Side-chain substitutions in a minibinder against a stage 0 sporulation protein A homolog

A methionine, set among leucines and tyrosines on a helix, marked the binding site on the target, a bacterial stage 0 sporulation protein A homolog. The site extended over neighbouring strands and loops to the end of the chain. The starting design was a minibinder of 66 residues that laid two helices across this surface.

Target sequence: MESIRILMAEDDDVDAMAIQRGFREAKILNEFVRAKDGIEALEIMRGQNGHKTIAPPYVVLLDLNMPRMDGFAFLDELRQDEKLQQMVVFVLTTSKDDEDRMRAYSKCIAGYIVKSEAGKGFANLIAMLDYYWRIVILP

Starting binder sequence: NKELAKRLRKNFKDGRKDFFKMLDDWLQEYYPGDKQLRKDMRNGFRRLFDMKEKDHEKYLKKLAAQ

This is the structural model for those sequences.
């Protein structure tokens, strides 16, 4: 069983760099693929992006505030796709709005984390996600 | 094969229980002051496991039917 990969959908270069730095500082060395928005993320996930690919197993780290296709629209597309509808998604966002959190959870995310609180214990979270995949993979 | 299906069902159930124990410990360690976050994340993973369990049961019924 290979280690889980991480697809990060984040349009802000500064935030993307800060998140990746936090992961490196936490000793999270899993393969990281970045998409600049929901459209690119879906292209990568569907094998339709000529420059970037990602192979299962992986988790999605999703920012809600993205141009073109925001995080909610991305989740709608994801949950309607037969091959992707059960993908584990963690929202990492600056929004502390309860309405955004409730809306995101209504679209079957695993967790909603405010970016300023991210990074703590993510190594353990990644290990739990590796274990999750081992449990749920059909033989 | 009914015996294989029984073992796989048990492994799934035991793994699910172990996962939630790990998740609860992690949530308490890193988010002890945020009860809403802990509740939401537990429920989020519960929904994900429920969907996977449905898929597992369909597979196991097919496997058990010879």
């Amino acid at each position: 069983m290979e280690s889980i990969r991480i697809l990060m959908a984040e349009d802000d270069d500064v935030d993307a760099m800060a998140i990746q730095r936090g992961f490196r500082e936490a000793k999270i060395l899993n393969e990281f693929v970045r998409a600049k928005d929901g459209i690119e993320a879906l292209e990568i996930m569907r094998g339709q992006n000529g420059h970037k690919t990602i192979a299962p197993p992986y988790v999605v780290l999703l920012d809600l505030n993205m141009p073109r296709m925001d995080g909610f629209a991305f989740l709608d597309e994801l949950r309607q796709d037969e091959k992707l509808q059960q993908m584990v998604v963690f929202v990492l966002t600056t929004s502390k709005d309860d309405e955004d959190r409730m809306r995101a959870y209504s679209k079957c995310i695993a967790g909603y984390i405010v970016k300023s609180e991210a990074g703590k214990g993510f190594a353990n979270l990644i290990a739990m996600l590796d274990y999750y995949w081992r449990i749920v993979i059909l033989p | 094969n009914k015996e294989l299906a029984k073992r796989l069902r048990k492994n799934f159930k035991d793994g699910r229980k172990d996962f939630f124990k790990m998740l609860d410990d992690w949530l308490q360690e890193y988010y002890p002051g945020d009860k809403q976050l802990r509740k939401d994340m537990r429920n989020g993973f519960r929904r994900l496991f429920d969907m996977k369990e449905k898929d597992h049961e369909k597979y196991l019924k097919k496997l058990a039917a010879q």

The binder's first helix covered that methionine, target Met128, along with Tyr131 and Tyr132. Its second helix ran from target Arg101 past Phe90 and Ala110 to Gln86 and Leu138. Below, residues numbered up to 66 belong to the binder and all higher numbers to the target. All structures and binding effects were computed, and only experiments could confirm them.

1. The substitution H56F replaced a second-helix histidine that rested against target Leu138. The predicted consequence was weaker binding than the starting design. Phenylalanine kept that contact, while the first helix shifted from target Tyr131 toward Tyr132. Nothing local explained the loss.

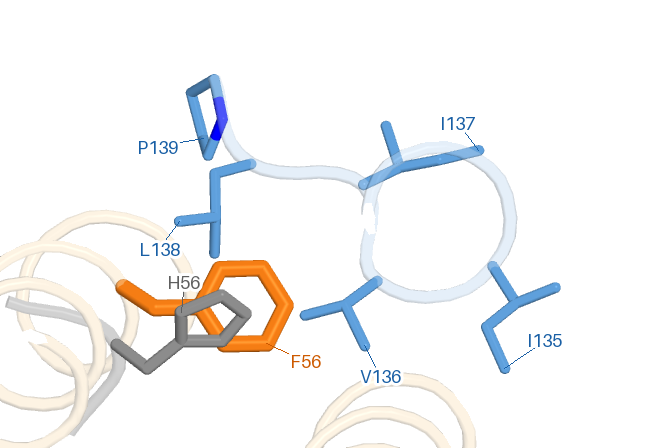
H56F is shown with the old side chain in gray, the new one in orange, and target residues Ile135 to Pro139 in blue. Only one of the repeated predictions is pictured each time, with dashes for its possible hydrogen bonds; the text goes by what most predictions agree on, which may be fewer bonds.

2. Binder Gly44, in the second helix, only grazed target Tyr105, Ile109 and Ala110. Here G44I lowered predicted binding sharply. The mutant could not be placed reliably on the target, perhaps because a branched side chain did not fit where the helix approached so closely.

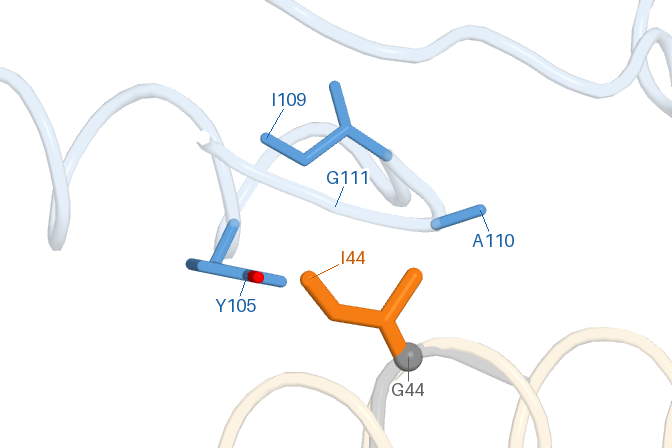
The G44I mutant is laid onto the earlier design's pose, beside target Tyr105, Ile109, Ala110 and Gly111.

3. Y30Q was evaluated at a first-helix tyrosine that lay against target Gly121. This mutant was predicted to bind more weakly than the running best. Glutamine scarcely reached the glycine, suggesting that a broad ring covered this stretch of backbone better.

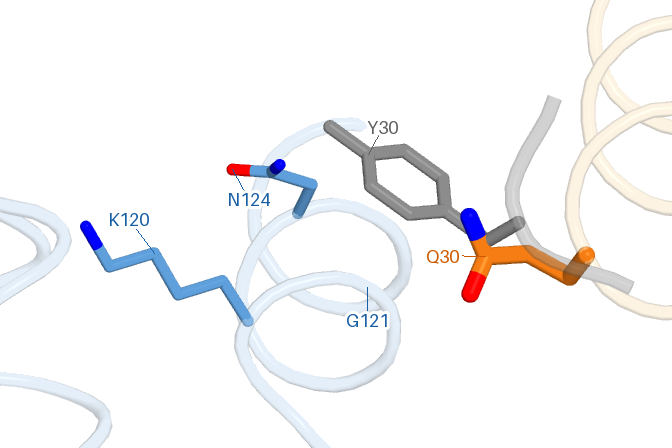
Y30Q is shown near target Lys120, Gly121 and Asn124.

4. G15K changed a first-helix glycine that made only glancing contact with target Tyr131 and Ile135. Modelled binding was impaired. Lysine settled against Ile135, but binder Phe12 lost that residue and binder Asp18 lost Tyr131, so the added side chain may have displaced its neighbours.

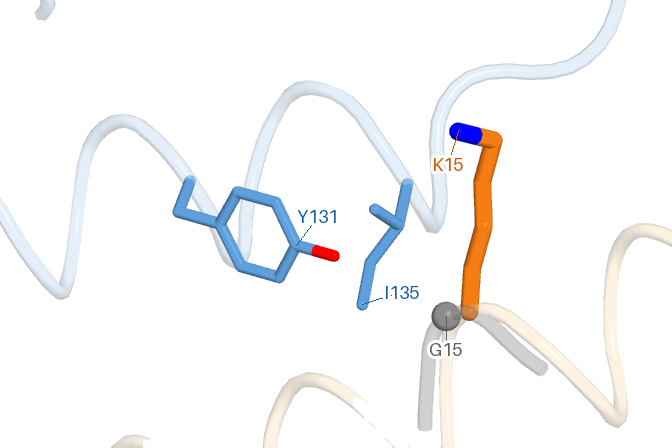
G15K is shown with target Tyr131 and Ile135.

5. Binder Asp40, in the second helix, formed a salt bridge with target Arg101 and leaned on Tyr105. D40F lowered predicted binding. Phenylalanine gave up both contacts and merely brushed Ile109 and Ala110, probably a poor return for a charge pair.

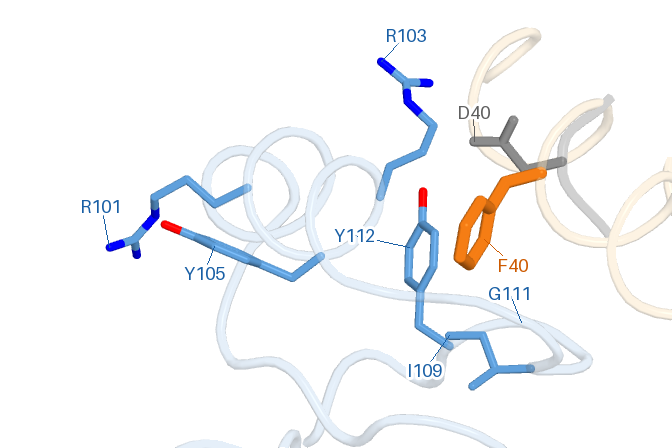
D40F is shown among target residues including Arg101, Tyr105 and Ile109.

6. K52R replaced a second-helix lysine that hydrogen-bonded to target Gln86 and also touched Val136. The mutant was expected to bind less strongly than the running best. Arginine moved to Trp133 and Ile137, and the first helix lost contacts with Tyr131. Keeping the charge apparently could not make up for leaving Gln86.

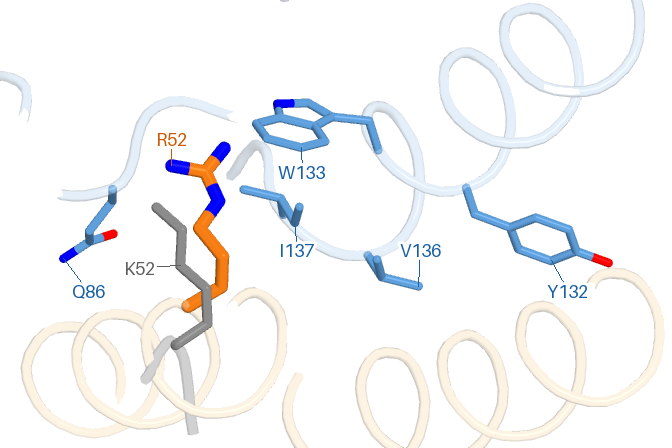
K52R is shown with target Gln86, Tyr132, Trp133, Val136 and Ile137.

7. The second helix was changed by M41N, at a methionine lying on the target's strand residues Phe90, Gly111 and Ile113. A large predicted impairment followed. Asparagine exchanged those contacts for a hydrogen bond to Tyr105. Short and polar, it probably left a hydrophobic patch poorly covered.

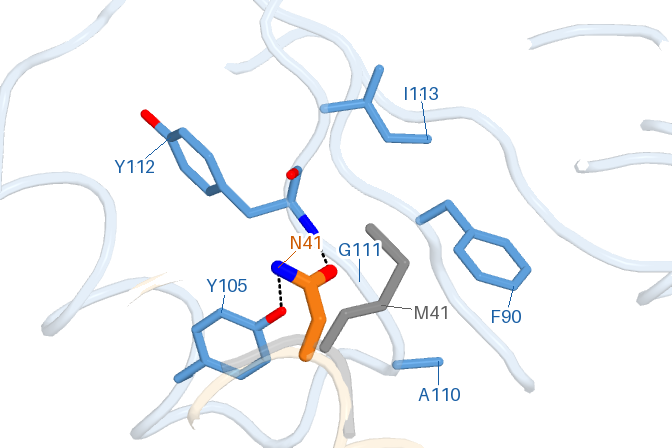
M41N is shown among target residues including Phe90, Tyr105, Gly111 and Ile113.

8. Binder Phe45, a turn further along, sat against target Phe90, Ala110 and Leu129. Here F45W raised predicted binding, and the mutant became the running best. Tryptophan kept those partners, added Val88 and Tyr132, and hydrogen-bonded to the Ala110 backbone. Its larger ring and NH donor probably suited a hydrophobic hollow with a polar edge, although binder Met41 lost touch with Phe90 and Ile113.

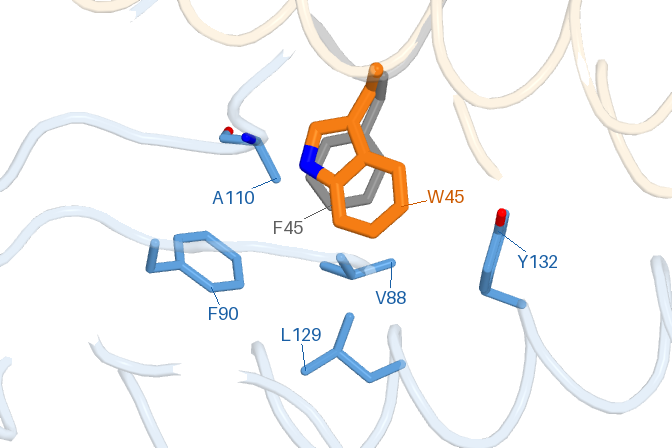
F45W is shown with target Val88, Phe90, Ala110, Leu129 and Tyr132.

9. N11R and M41W were evaluated together. Asn11, in the first helix, had no stable partner, and Met41 now touched only target Gly111. The mutant was predicted to bind more strongly than the running best, and both substitutions were carried forward. Arg11 hydrogen-bonded to the Ile137 backbone, while Trp41 spanned Phe90, Gly111, Ile113 and Leu125. The new bond, the wider hydrophobic cover, or both could have accounted for the gain.

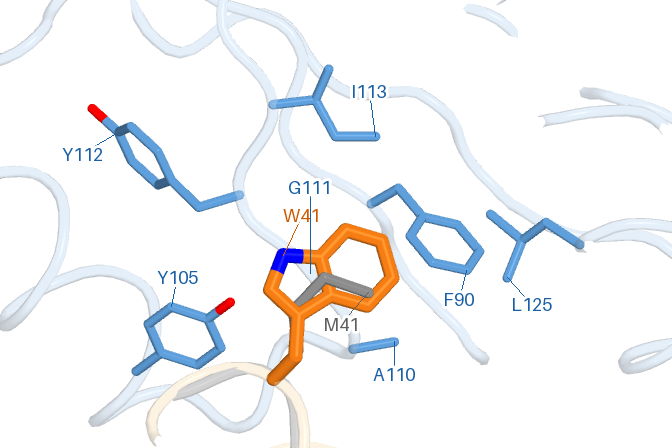
M41W is shown among target residues including Phe90, Gly111, Ile113 and Leu125.

10. F12Y added a hydroxyl to a first-helix ring that touched target Ile135. It had no net effect on predicted binding and was not kept. Tyrosine lay against Val136 instead, plausibly an even exchange of nonpolar contacts.

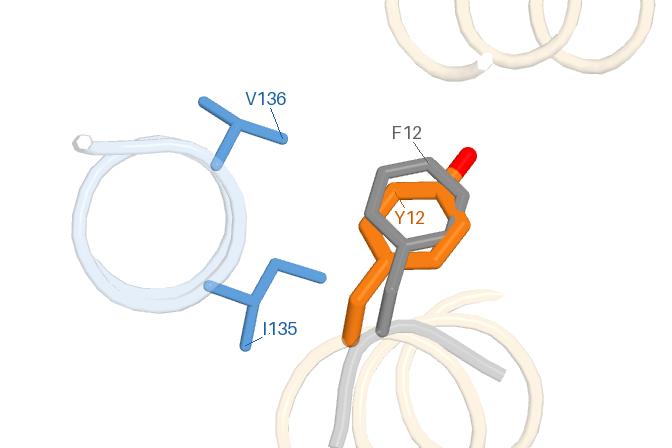
F12Y is shown beside target Ile135 and Val136.

11. Binder Lys52 still bonded to target Gln86 and touched Val136. K52M lowered computed binding. Methionine stayed beside Gln86 but lost the hydrogen bond and the Val136 contact, suggesting that a chain of similar length was insufficient without the amino group.

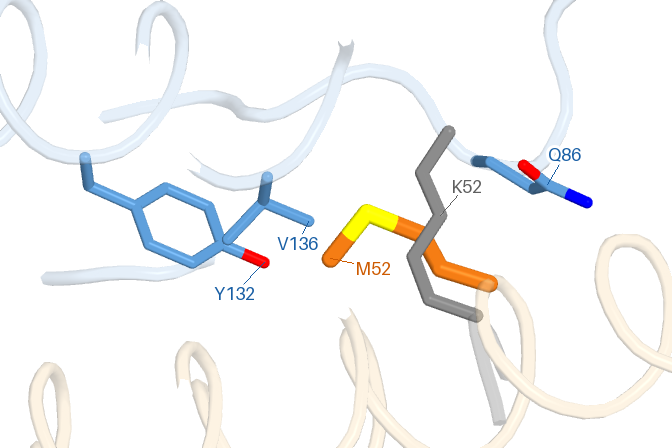
K52M is shown with target Gln86, Tyr132 and Val136.

12. G15K was paired with the reversion W41M. Gly15 lay just within reach of target Tyr131 and Ile135, and Trp41 covered Phe90, Gly111, Ile113 and Leu125. This mutant was predicted to bind far more weakly than the running best. Met41 retained only Gly111, Lys15 met Ile135, and binder Asp18 lost a hydrogen bond to Tyr131. Since G15K alone had cost less in an earlier background, removing the tryptophan probably added to the damage.

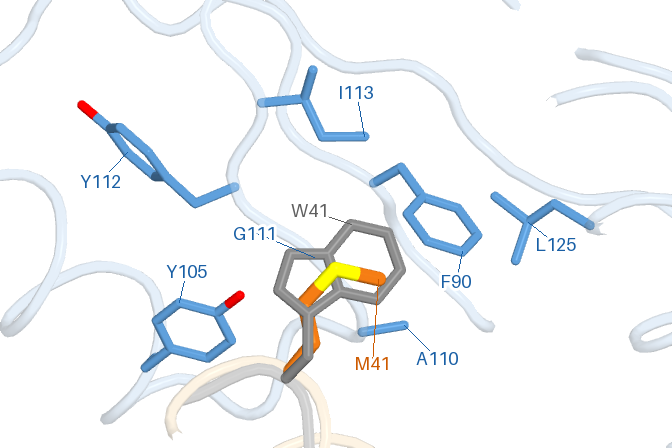
W41M is shown among target residues including Phe90, Gly111, Ile113 and Leu125.

13. The binder was changed by G15V and M51T. Gly15 skimmed target Tyr131 and Ile135, while Met51, in the second helix, touched Gln86 and shared a backbone hydrogen bond with it. Predicted binding fell steeply. Val15 pressed on Tyr132 and Ile135, binder Phe12 and Asp18 lost their respective holds on Ile135 and Tyr131, and Thr51 touched Gln86 without the bond. Crowding at position 15 was again plausible, but the two effects could not be separated.

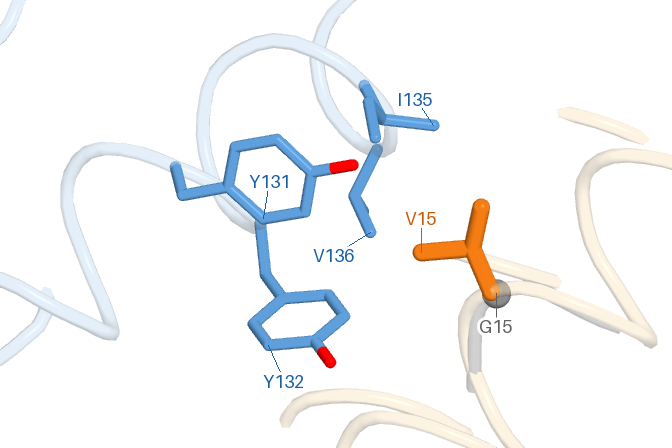
G15V is shown with target Tyr131, Tyr132, Ile135 and Val136.

14. K52L put a branched hydrocarbon in place of the lysine that contacted target Gln86 and Val136. It lowered predicted binding. Leucine nestled against Tyr132 and Val136 and left Gln86. Arginine, methionine and leucine had all lost the Gln86 hydrogen bond, making that the likeliest shared cause.

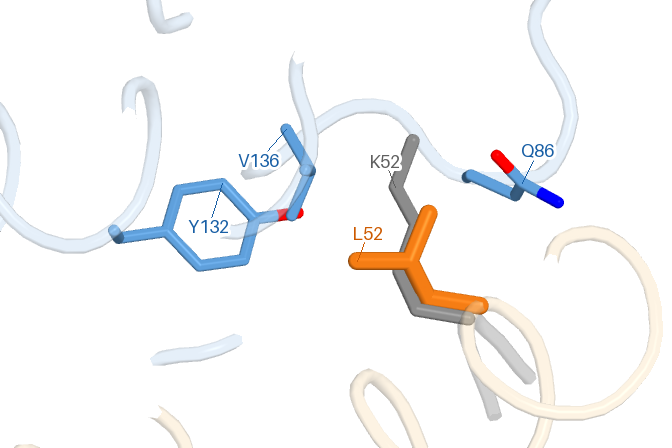
K52L is shown with target Gln86, Tyr132 and Val136.

15. L48R was evaluated at a second-helix leucine resting on target Ala110. The mutant was predicted to bind about as strongly as the running best and was not kept. Arginine hydrogen-bonded to the backbones of Gln86, Met87 and Cys108 and touched Val88 and Tyr132. It also approached target Arg79, whose like charge may have cancelled those gains.

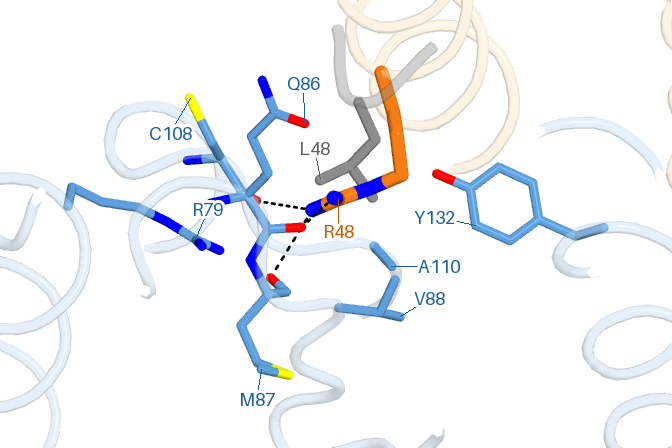
L48R is shown among target residues including Arg79, Gln86, Met87 and Cys108.

16. W26Y and M51Q were made together. Trp26, in the first helix, covered target Gly121, Leu125 and Met128 and bonded to the Gly121 backbone, while Met51 contacted Gln86. No net change in binding was predicted, and the running best stood. Both positions lost their hydrogen bonds, but Tyr26 kept the packing and added Asn124, Gln51 stayed against Gln86, and binder Leu23 regained Met128. The extra packing may have balanced the losses.

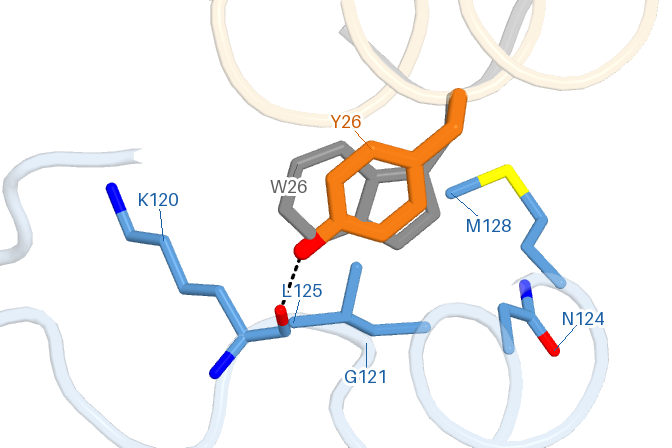
W26Y is shown with target Lys120, Gly121, Asn124, Leu125 and Met128.

17. Binder Phe20, in the first helix, made no lasting contact with the target. Here F20H raised predicted binding and was carried forward. Histidine found no steady partner either, but binder Arg11 gained a hydrogen bond to the Ile135 backbone, Leu23 met Met128, and Tyr31 met Lys120. The helix may have settled differently, though no direct contact explained the gain.

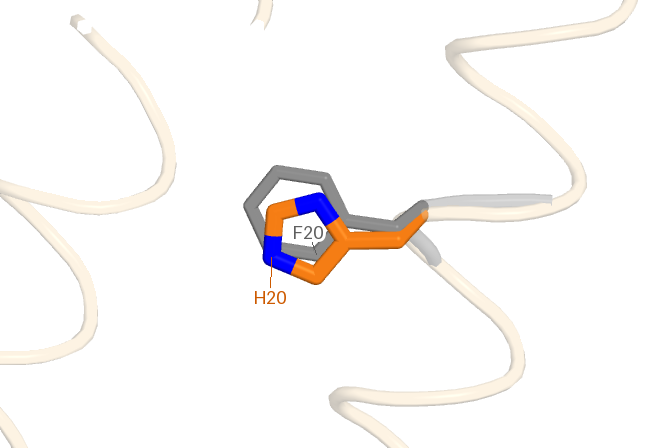
F20H is shown with no target residue close enough to be drawn.

18. D18W replaced a first-helix aspartate that lay against target Tyr131 and hydrogen-bonded to it. This mutant was expected to bind far more weakly than the running best. Tryptophan touched Tyr131 and Tyr132 without the bond. Binder Leu8 also lost Pro139, Met22 lost Tyr131, and Arg11 lost its bond to Ile137, suggesting that the bulky ring had unseated part of the helix.

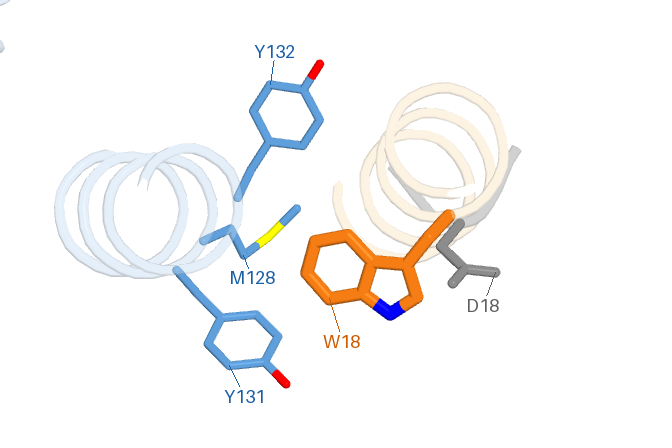
D18W is shown with target Met128, Tyr131 and Tyr132.

19. The binder was changed by Y31W, at a loop tyrosine touching target Lys120, and F49T, at a second-helix phenylalanine touching Tyr132 and Ile135. Predicted binding was impaired. Trp31 added Glu117, but Thr49 retained only Tyr132, and binder Leu8 and Arg11 lost contacts with the target's tail. Removing the ring at position 49 may have loosened this region, although neither substitution was tested alone.

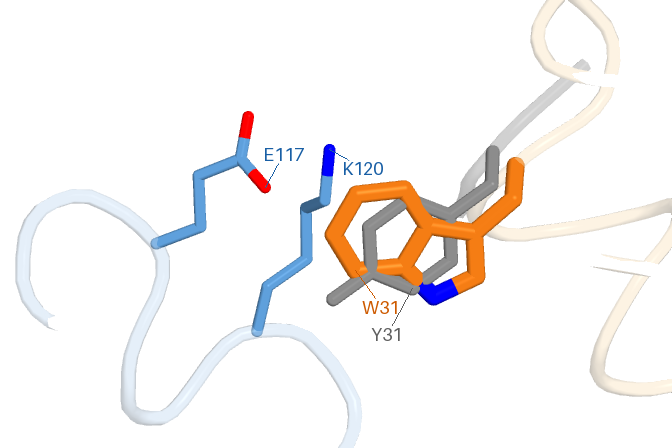
Y31W is shown beside target Glu117 and Lys120.

The best design overall was mutant 17, which carried N11R, F20H, M41W and F45W. It was predicted to bind far more strongly than the starting design, and its interface was modelled with confidence.

Final binder sequence: NKELAKRLRKRFKDGRKDFHKMLDDWLQEYYPGDKQLRKDWRNGWRRLFDMKEKDHEKYLKKLAAQ

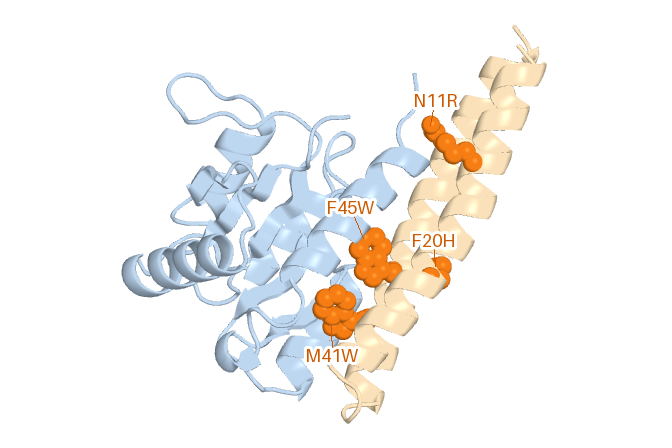
The whole final complex is shown with the target in pale blue, the binder in pale orange, and the side chains that differ from the start as orange spheres.

The predictions favored large aromatic side chains where the binder's second helix crossed the target's hydrophobic surface. Trp45 combined packing with a hydrogen bond to the target's Ala110 backbone, and Trp41 covered Phe90, Ile113 and Leu125. Trp41 arrived together with Arg11, which bonded to the backbone of the target's tail, so their gain could not be apportioned. On the first helix, hydrophobic Phe19, Met22, Leu23 and Trp26 surrounded target Met128, tyrosine was preferred to glutamine at position 30, and histidine to phenylalanine at position 20, away from direct contact.

Around this core, the predictions favored keeping specific polar pairs: binder Asp40 with target Arg101, Lys52 with Gln86, and Asp18 with Tyr131. They disfavored trading those residues for hydrophobic ones, placing arginine at position 52 or phenylalanine at 56, putting a short polar side chain at 41, and adding bulk at Gly15 or Gly44, where the helices appeared to need room to lie close to the target.